Engineer: The site on this Mrr restriction system protein from Lacticaseibacillus mixes positive charges and polar loops with an exposed proline and a nearby aspartate. How does a helical minibinder satisfy all that?
Target: MKLTSKKVHEQPLYQTHEKELAQRSREDGFSNAQDLGTIDIDELDQIRGQIIAYNNRIATELIERIRESEPVFFEHLVADLLTKMGYQGQNGSTIVTPQSNDGGIDAIINQDPLGTSTVYLQAKRYQASNIVQRPAIDTFYGALSRVHADRGVFITTSSFSKSAQETAKGFSIVLIDGIRLSGLMLKYHVGVQVRYHDELLKLDEDYFE
Starting binder: GREELLERLRDLFTEFDNEFEYNHQNDEEALEEFEVFNDVIELGFDYLEADESEEAEELAEIEIERAKELLEEFKQ

The two are predicted to dock like this:
């Protein structure tokens, strides 16, 4: 039997991820009071909250599915995500590199045809219990240094230790953990698709003047 | 020198990490081995970051040899 939505939501790690997503959503400044004038602000907030909660469950299921895939699939997925986010640009290119040679770079995104602005990517598909430690960041920095990279992005389906975060800040490496990754995938519709699309309506006050 | 030792640590980490990610990710005992390996590699980096003395390089070499042993045992 496949994991049902209920069974997936009962797993300890799933519940933690869902809770963190809800907290980060509230911190993004969701406010809509002026959209409906002075009537029923609480109802609009409830509708938006339910949509956020639903999509947070989808984000959690998405990360679980990614962790069950092959590492090479994850490398292509993340390269696709960054391309859809616009890092490739109109005339850029994306190269997913073979695992065997670079020891720390999974993809190269040229933002222009001449390669004058390049983003270097490493992606690690880890289970939630496998926290990215400092050596992974040091190793990625070494790979960036060998190619004299402008910018590096390290993406994981798990999280980063405090030491890894401090090290990445010192090396100017952008870190994307599983929480942030799932949010980006939802925003740019990578691994998900629109299921339902509806409108909230308000009176056209100009019509009645 | 220092740069050579840094590259040896990075290469060892890459090899262990790739083996773990591709073949052992759901194995709890393997995860514990990987965590120990991470500590050894990090200590090597710490020695080389702390100063550029010959003593720091000798200590890092000891950690490199320990990391090589851990990697060889892990692949068995």

Analyst: The starting design offers acids to target K124, R134 and R146, and nonpolar side chains to target P135. Every structure and outcome here is a model's prediction, not a measurement. Each step is compared with the parent, the best design so far.

Engineer: What does D17→K + E21→L do in binder helix 1?

Analyst: Predicted affinity is far lower. Both acids form salt bridges with target K124 in the parent, whereas the variant cannot be placed reliably. Removing them and adding a positive charge plausibly spoils that pairing, though neither mutation is isolated.

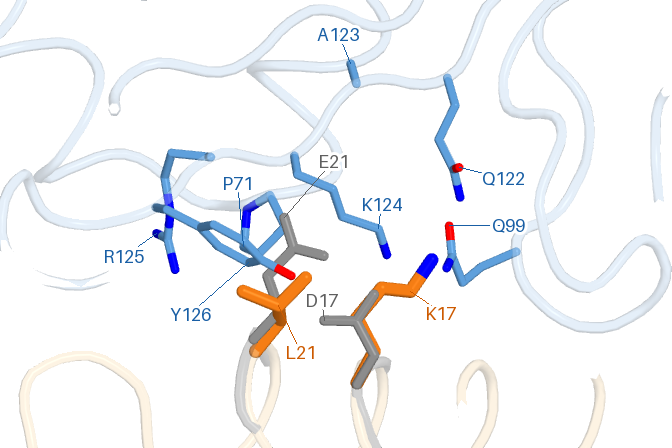
D17→K + E21→L overlaid on the parent's pose near target K124 and Y126, with old side chains gray, new ones orange and target residues blue. These views use one predicted model apiece and draw its polar contacts as dashes; the text counts only contacts that most of the models share.

Engineer: And L31→I, in helix 2?

Analyst: The calculation disfavors it. Leucine rests against target S129 and N130, while isoleucine keeps only N130. Branching nearer the backbone may fit this loop less well, and some helix 1 hydrogen bonds also disappear.

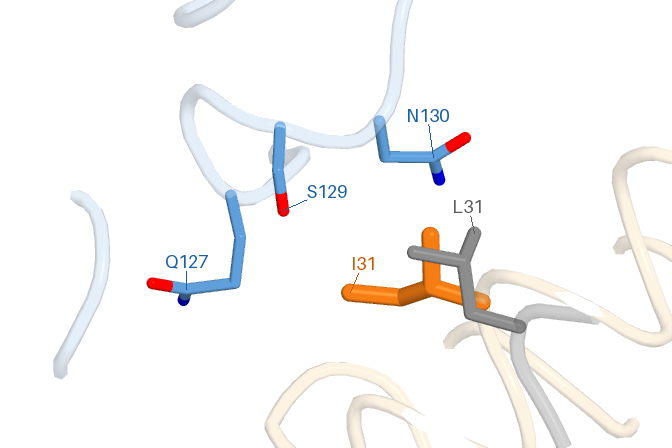
L31→I beside target S129 and N130.

Engineer: What about F45→N, further along that helix?

Analyst: Predicted affinity is about the same. The ring's contact with target P135 and D138 gives way to a hydrogen bond with D138, perhaps an even trade, although binder E49 now sits near that acid. The parent stays.

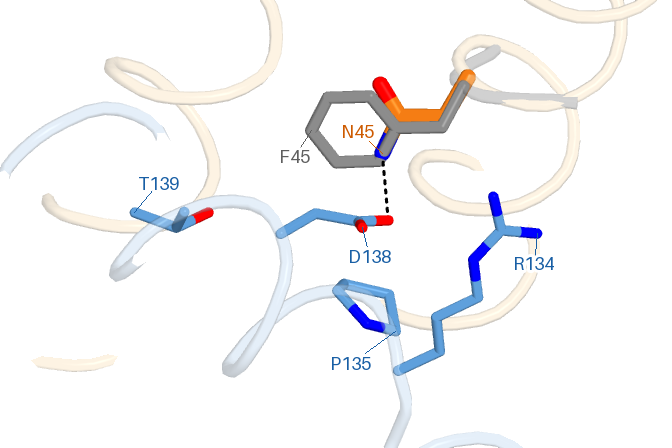
F45→N near target P135 and D138.

Engineer: How does F34→T + E49→D fare, both in helix 2?

Analyst: It is expected to hurt. Binder F34 grazes target Y126 and N130, threonine only N130, and D49 keeps the salt bridge to target R134. Helix 1 loses contacts with target K124, but either mutation could be responsible.

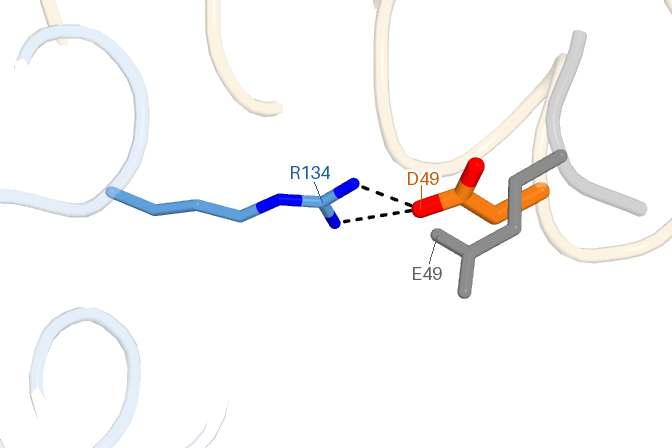
E49→D beside target R134.

Engineer: What happens with K75→L, at the end of helix 3?

Analyst: The calculation favors it, making this the new parent. Neither side chain consistently touches the target. Binder Q25 gains hydrogen bonds to target Q127 and the R67 backbone while losing some contact with R125, so any benefit seems indirect.

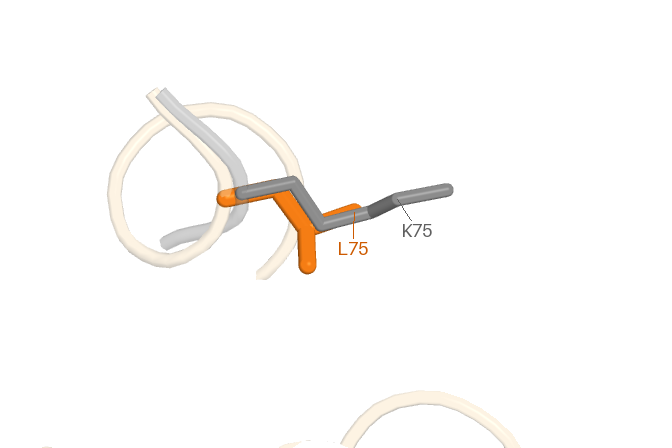
K75→L, with no target residue close enough to draw.

Engineer: And E19→D, in helix 1?

Analyst: It is expected to be neutral, and is not kept. Neither acid has a lasting target partner, which may explain why length matters little.

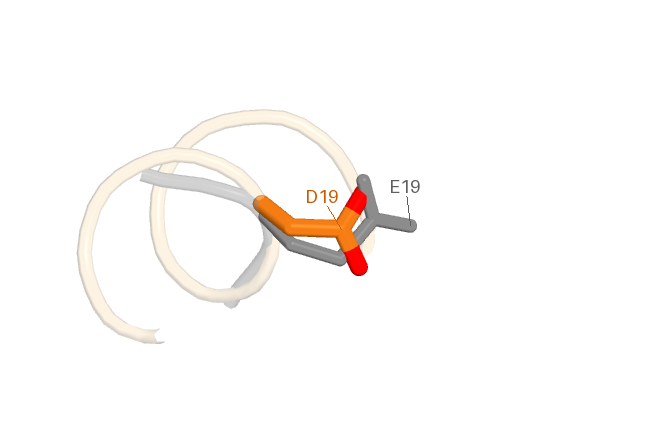
E19→D, with no target residue close enough to draw.

Engineer: What about E21→Q?

Analyst: Predicted affinity is essentially unchanged, so the parent stands. Glutamine gives up the salt bridge to target K124 and contact with P71, but still touches Y126 and keeps a backbone hydrogen bond with R125. This charge seems dispensable while binder D17 remains.

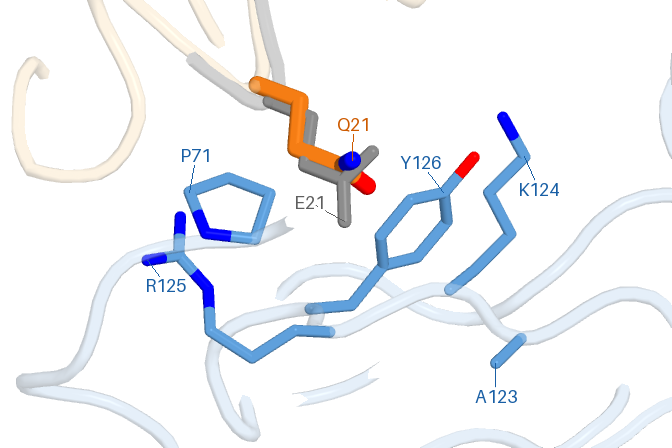
E21→Q near target K124, R125 and Y126.

Engineer: How does N38→Y + E42→M do in helix 2?

Analyst: The calculation strongly disfavors it. Tyrosine keeps asparagine's contacts with target Q133 and P135, adding a hydrogen bond to the Q133 backbone. Methionine, though, loses glutamate's contact with target R134 and hydrogen bond to S163. Removing an acid beside arginine may be costly, but the added bulk could matter too.

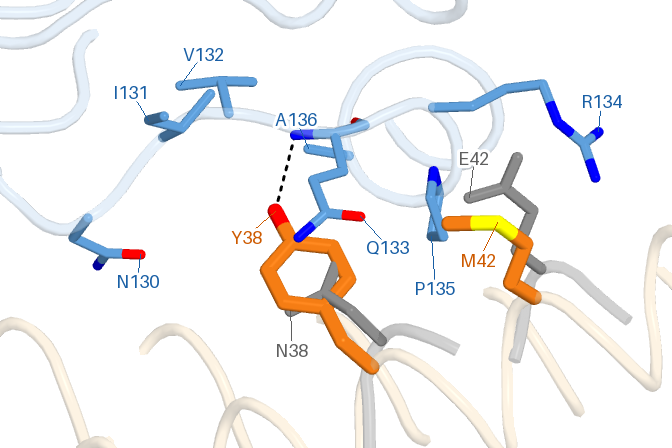
N38→Y + E42→M near target Q133, R134 and P135.

Engineer: And Y22→W in helix 1 + D39→N in helix 2?

Analyst: Predicted affinity is lower. Tryptophan adds target V72 to tyrosine's contacts with P71 and Q99, while position 39 loses its faint touch on target Q133. Binder Q25 also drops a hydrogen bond to target Q127. These shifts give no clear cause.

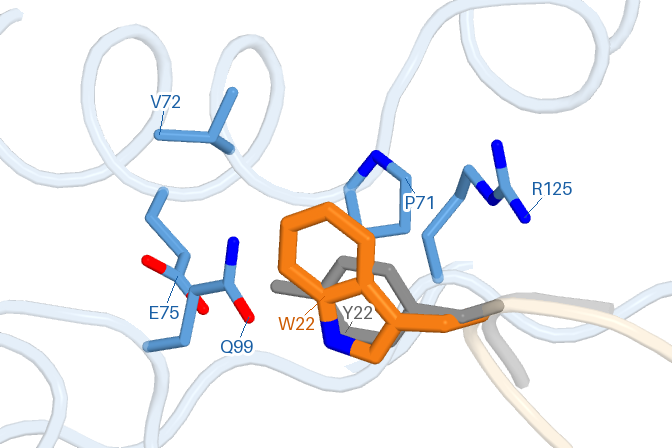
Y22→W near target P71, V72 and Q99.

Engineer: What about R10→Y in helix 1 + I41→V in helix 2?

Analyst: The pair is expected to help, and joins K75→L in the parent. Tyrosine keeps arginine's contacts with target T139 and G142, adds D138, and removes a positive charge near target R146. Valine touches target P135 as isoleucine does. Relieved repulsion is plausible, but neither mutation can claim the credit alone.

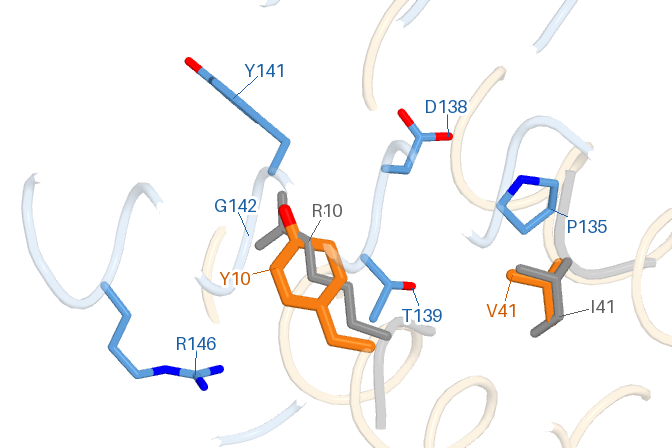
R10→Y + I41→V near target P135, T139, G142 and R146.

Engineer: What does E21→D + Y22→I do?

Analyst: It is disfavored by the calculation. Aspartate retains only target Y126, losing P71, K124 and R125. Isoleucine loses tyrosine's hold on target P71 and Q99. Since glutamine is tolerated at binder position 21, lost reach at either position seems a likelier cause than the broken salt bridge.

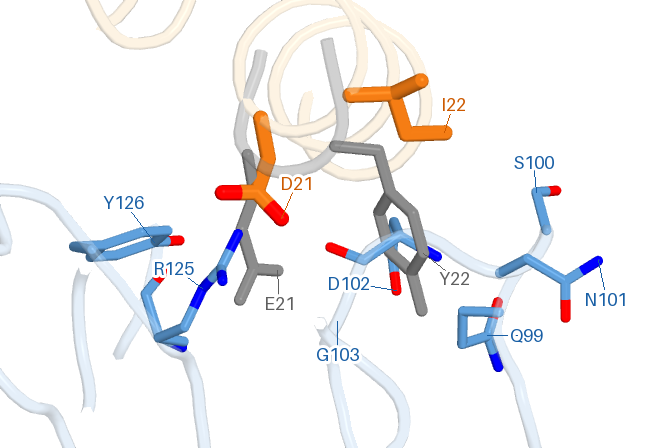
E21→D + Y22→I near target Q99, R125 and Y126.

Engineer: And F20→Y, also in helix 1?

Analyst: The calculation is indifferent, so the parent stays. Either ring merely brushes target N130, and the added hydroxyl finds no target partner.

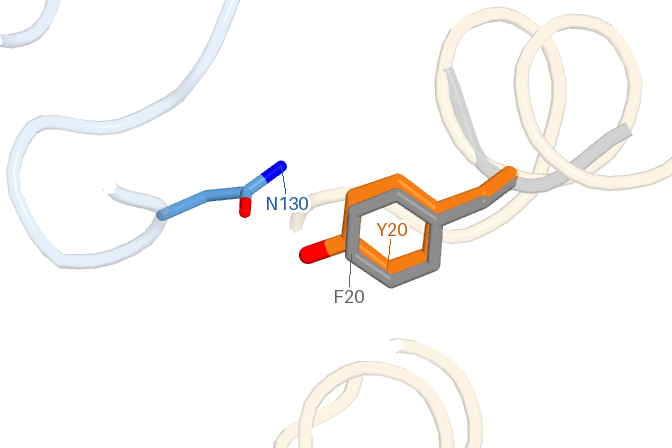
F20→Y beside target N130.

Engineer: How does E49→D do alone?

Analyst: It is expected to hurt. The salt bridge to target R134 survives, but the shorter acid lies near target D138. Repulsion may contribute, although a similar approach is tolerated with F45→N. Aspartate is also a poorer helix former.

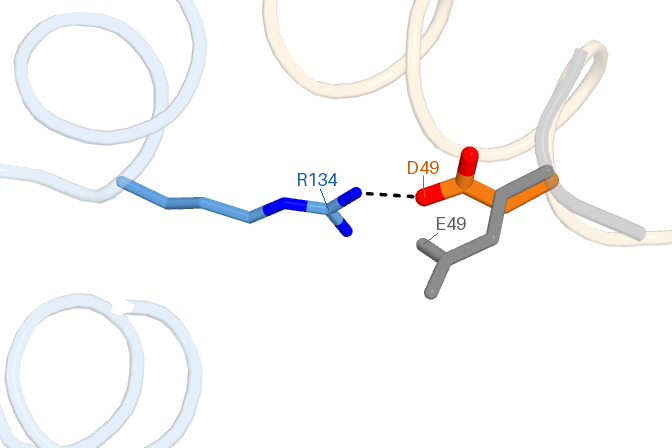
E49→D beside target R134.

Engineer: What about D17→N + E42→L?

Analyst: Predicted affinity falls sharply. Asparagine still touches target K124 and hydrogen bonds to Y126, but loses the salt bridge. Leucine keeps glutamate's contacts with target R134 and P135, without the charge. Both remove an acid beside a positive residue, and their shares cannot be separated.

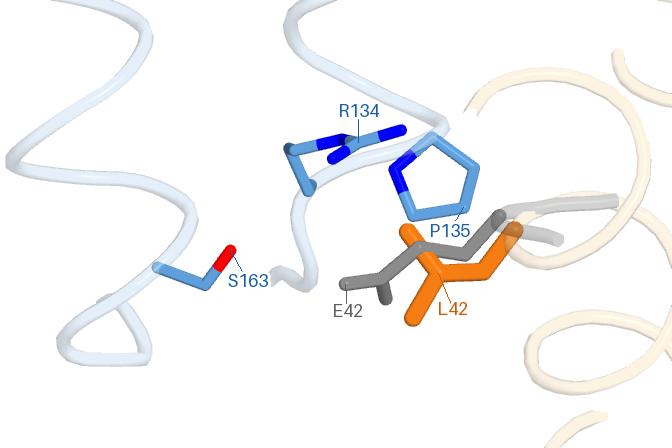
E42→L near target R134, P135 and S163.

Engineer: And F34→W?

Analyst: It is expected to make little difference, and is not kept. A hydrogen bond to target N130 replaces phenylalanine's contact there, perhaps offset as binder N26 and L31 lose target Q127 and S129, respectively.

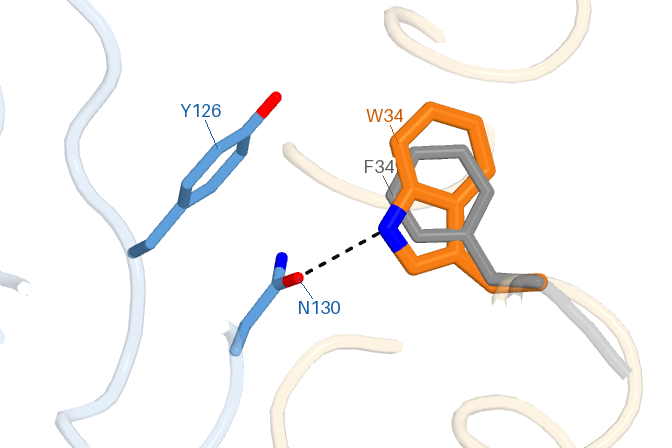
F34→W near target Y126 and N130.

Engineer: Which design comes out best?

Analyst: The one carrying R10→Y + I41→V + K75→L, with a confidently modelled interface and higher predicted affinity than the start.
Final binder: GREELLERLYDLFTEFDNEFEYNHQNDEEALEEFEVFNDVVELGFDYLEADESEEAEELAEIEIERAKELLEEFLQ

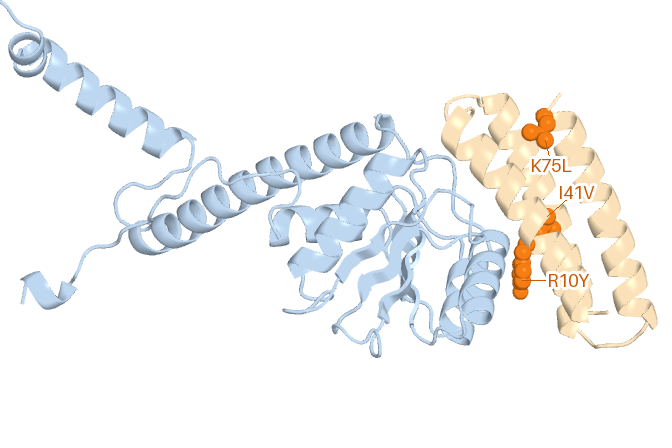
The final complex, with the target pale blue, the binder pale orange and side chains changed from the start as orange spheres.

Engineer: So what does this target want?

Analyst: The predictions favor acids facing its positive residues: binder D17 at target K124, E42, D46 and E49 around R134, and E7 at R146, though E7 and D46 are never varied. Binder F13, V41 and F45 cover target P135, with asparagine tolerated at 45. The calculation prefers glutamate at binder position 49, leucine at 31 and 75, and Y10 paired with V41. It accepts glutamate or glutamine at 21, beside Y22, while binder Q25 and N26 hydrogen bond to the loop around target Q127.

The predictions argue against shortening E49, or E21 and Y22 together. Above all, avoid removing the acids at binder positions 17 and 42: every strongly disfavored variant loses at least one, although always alongside another mutation.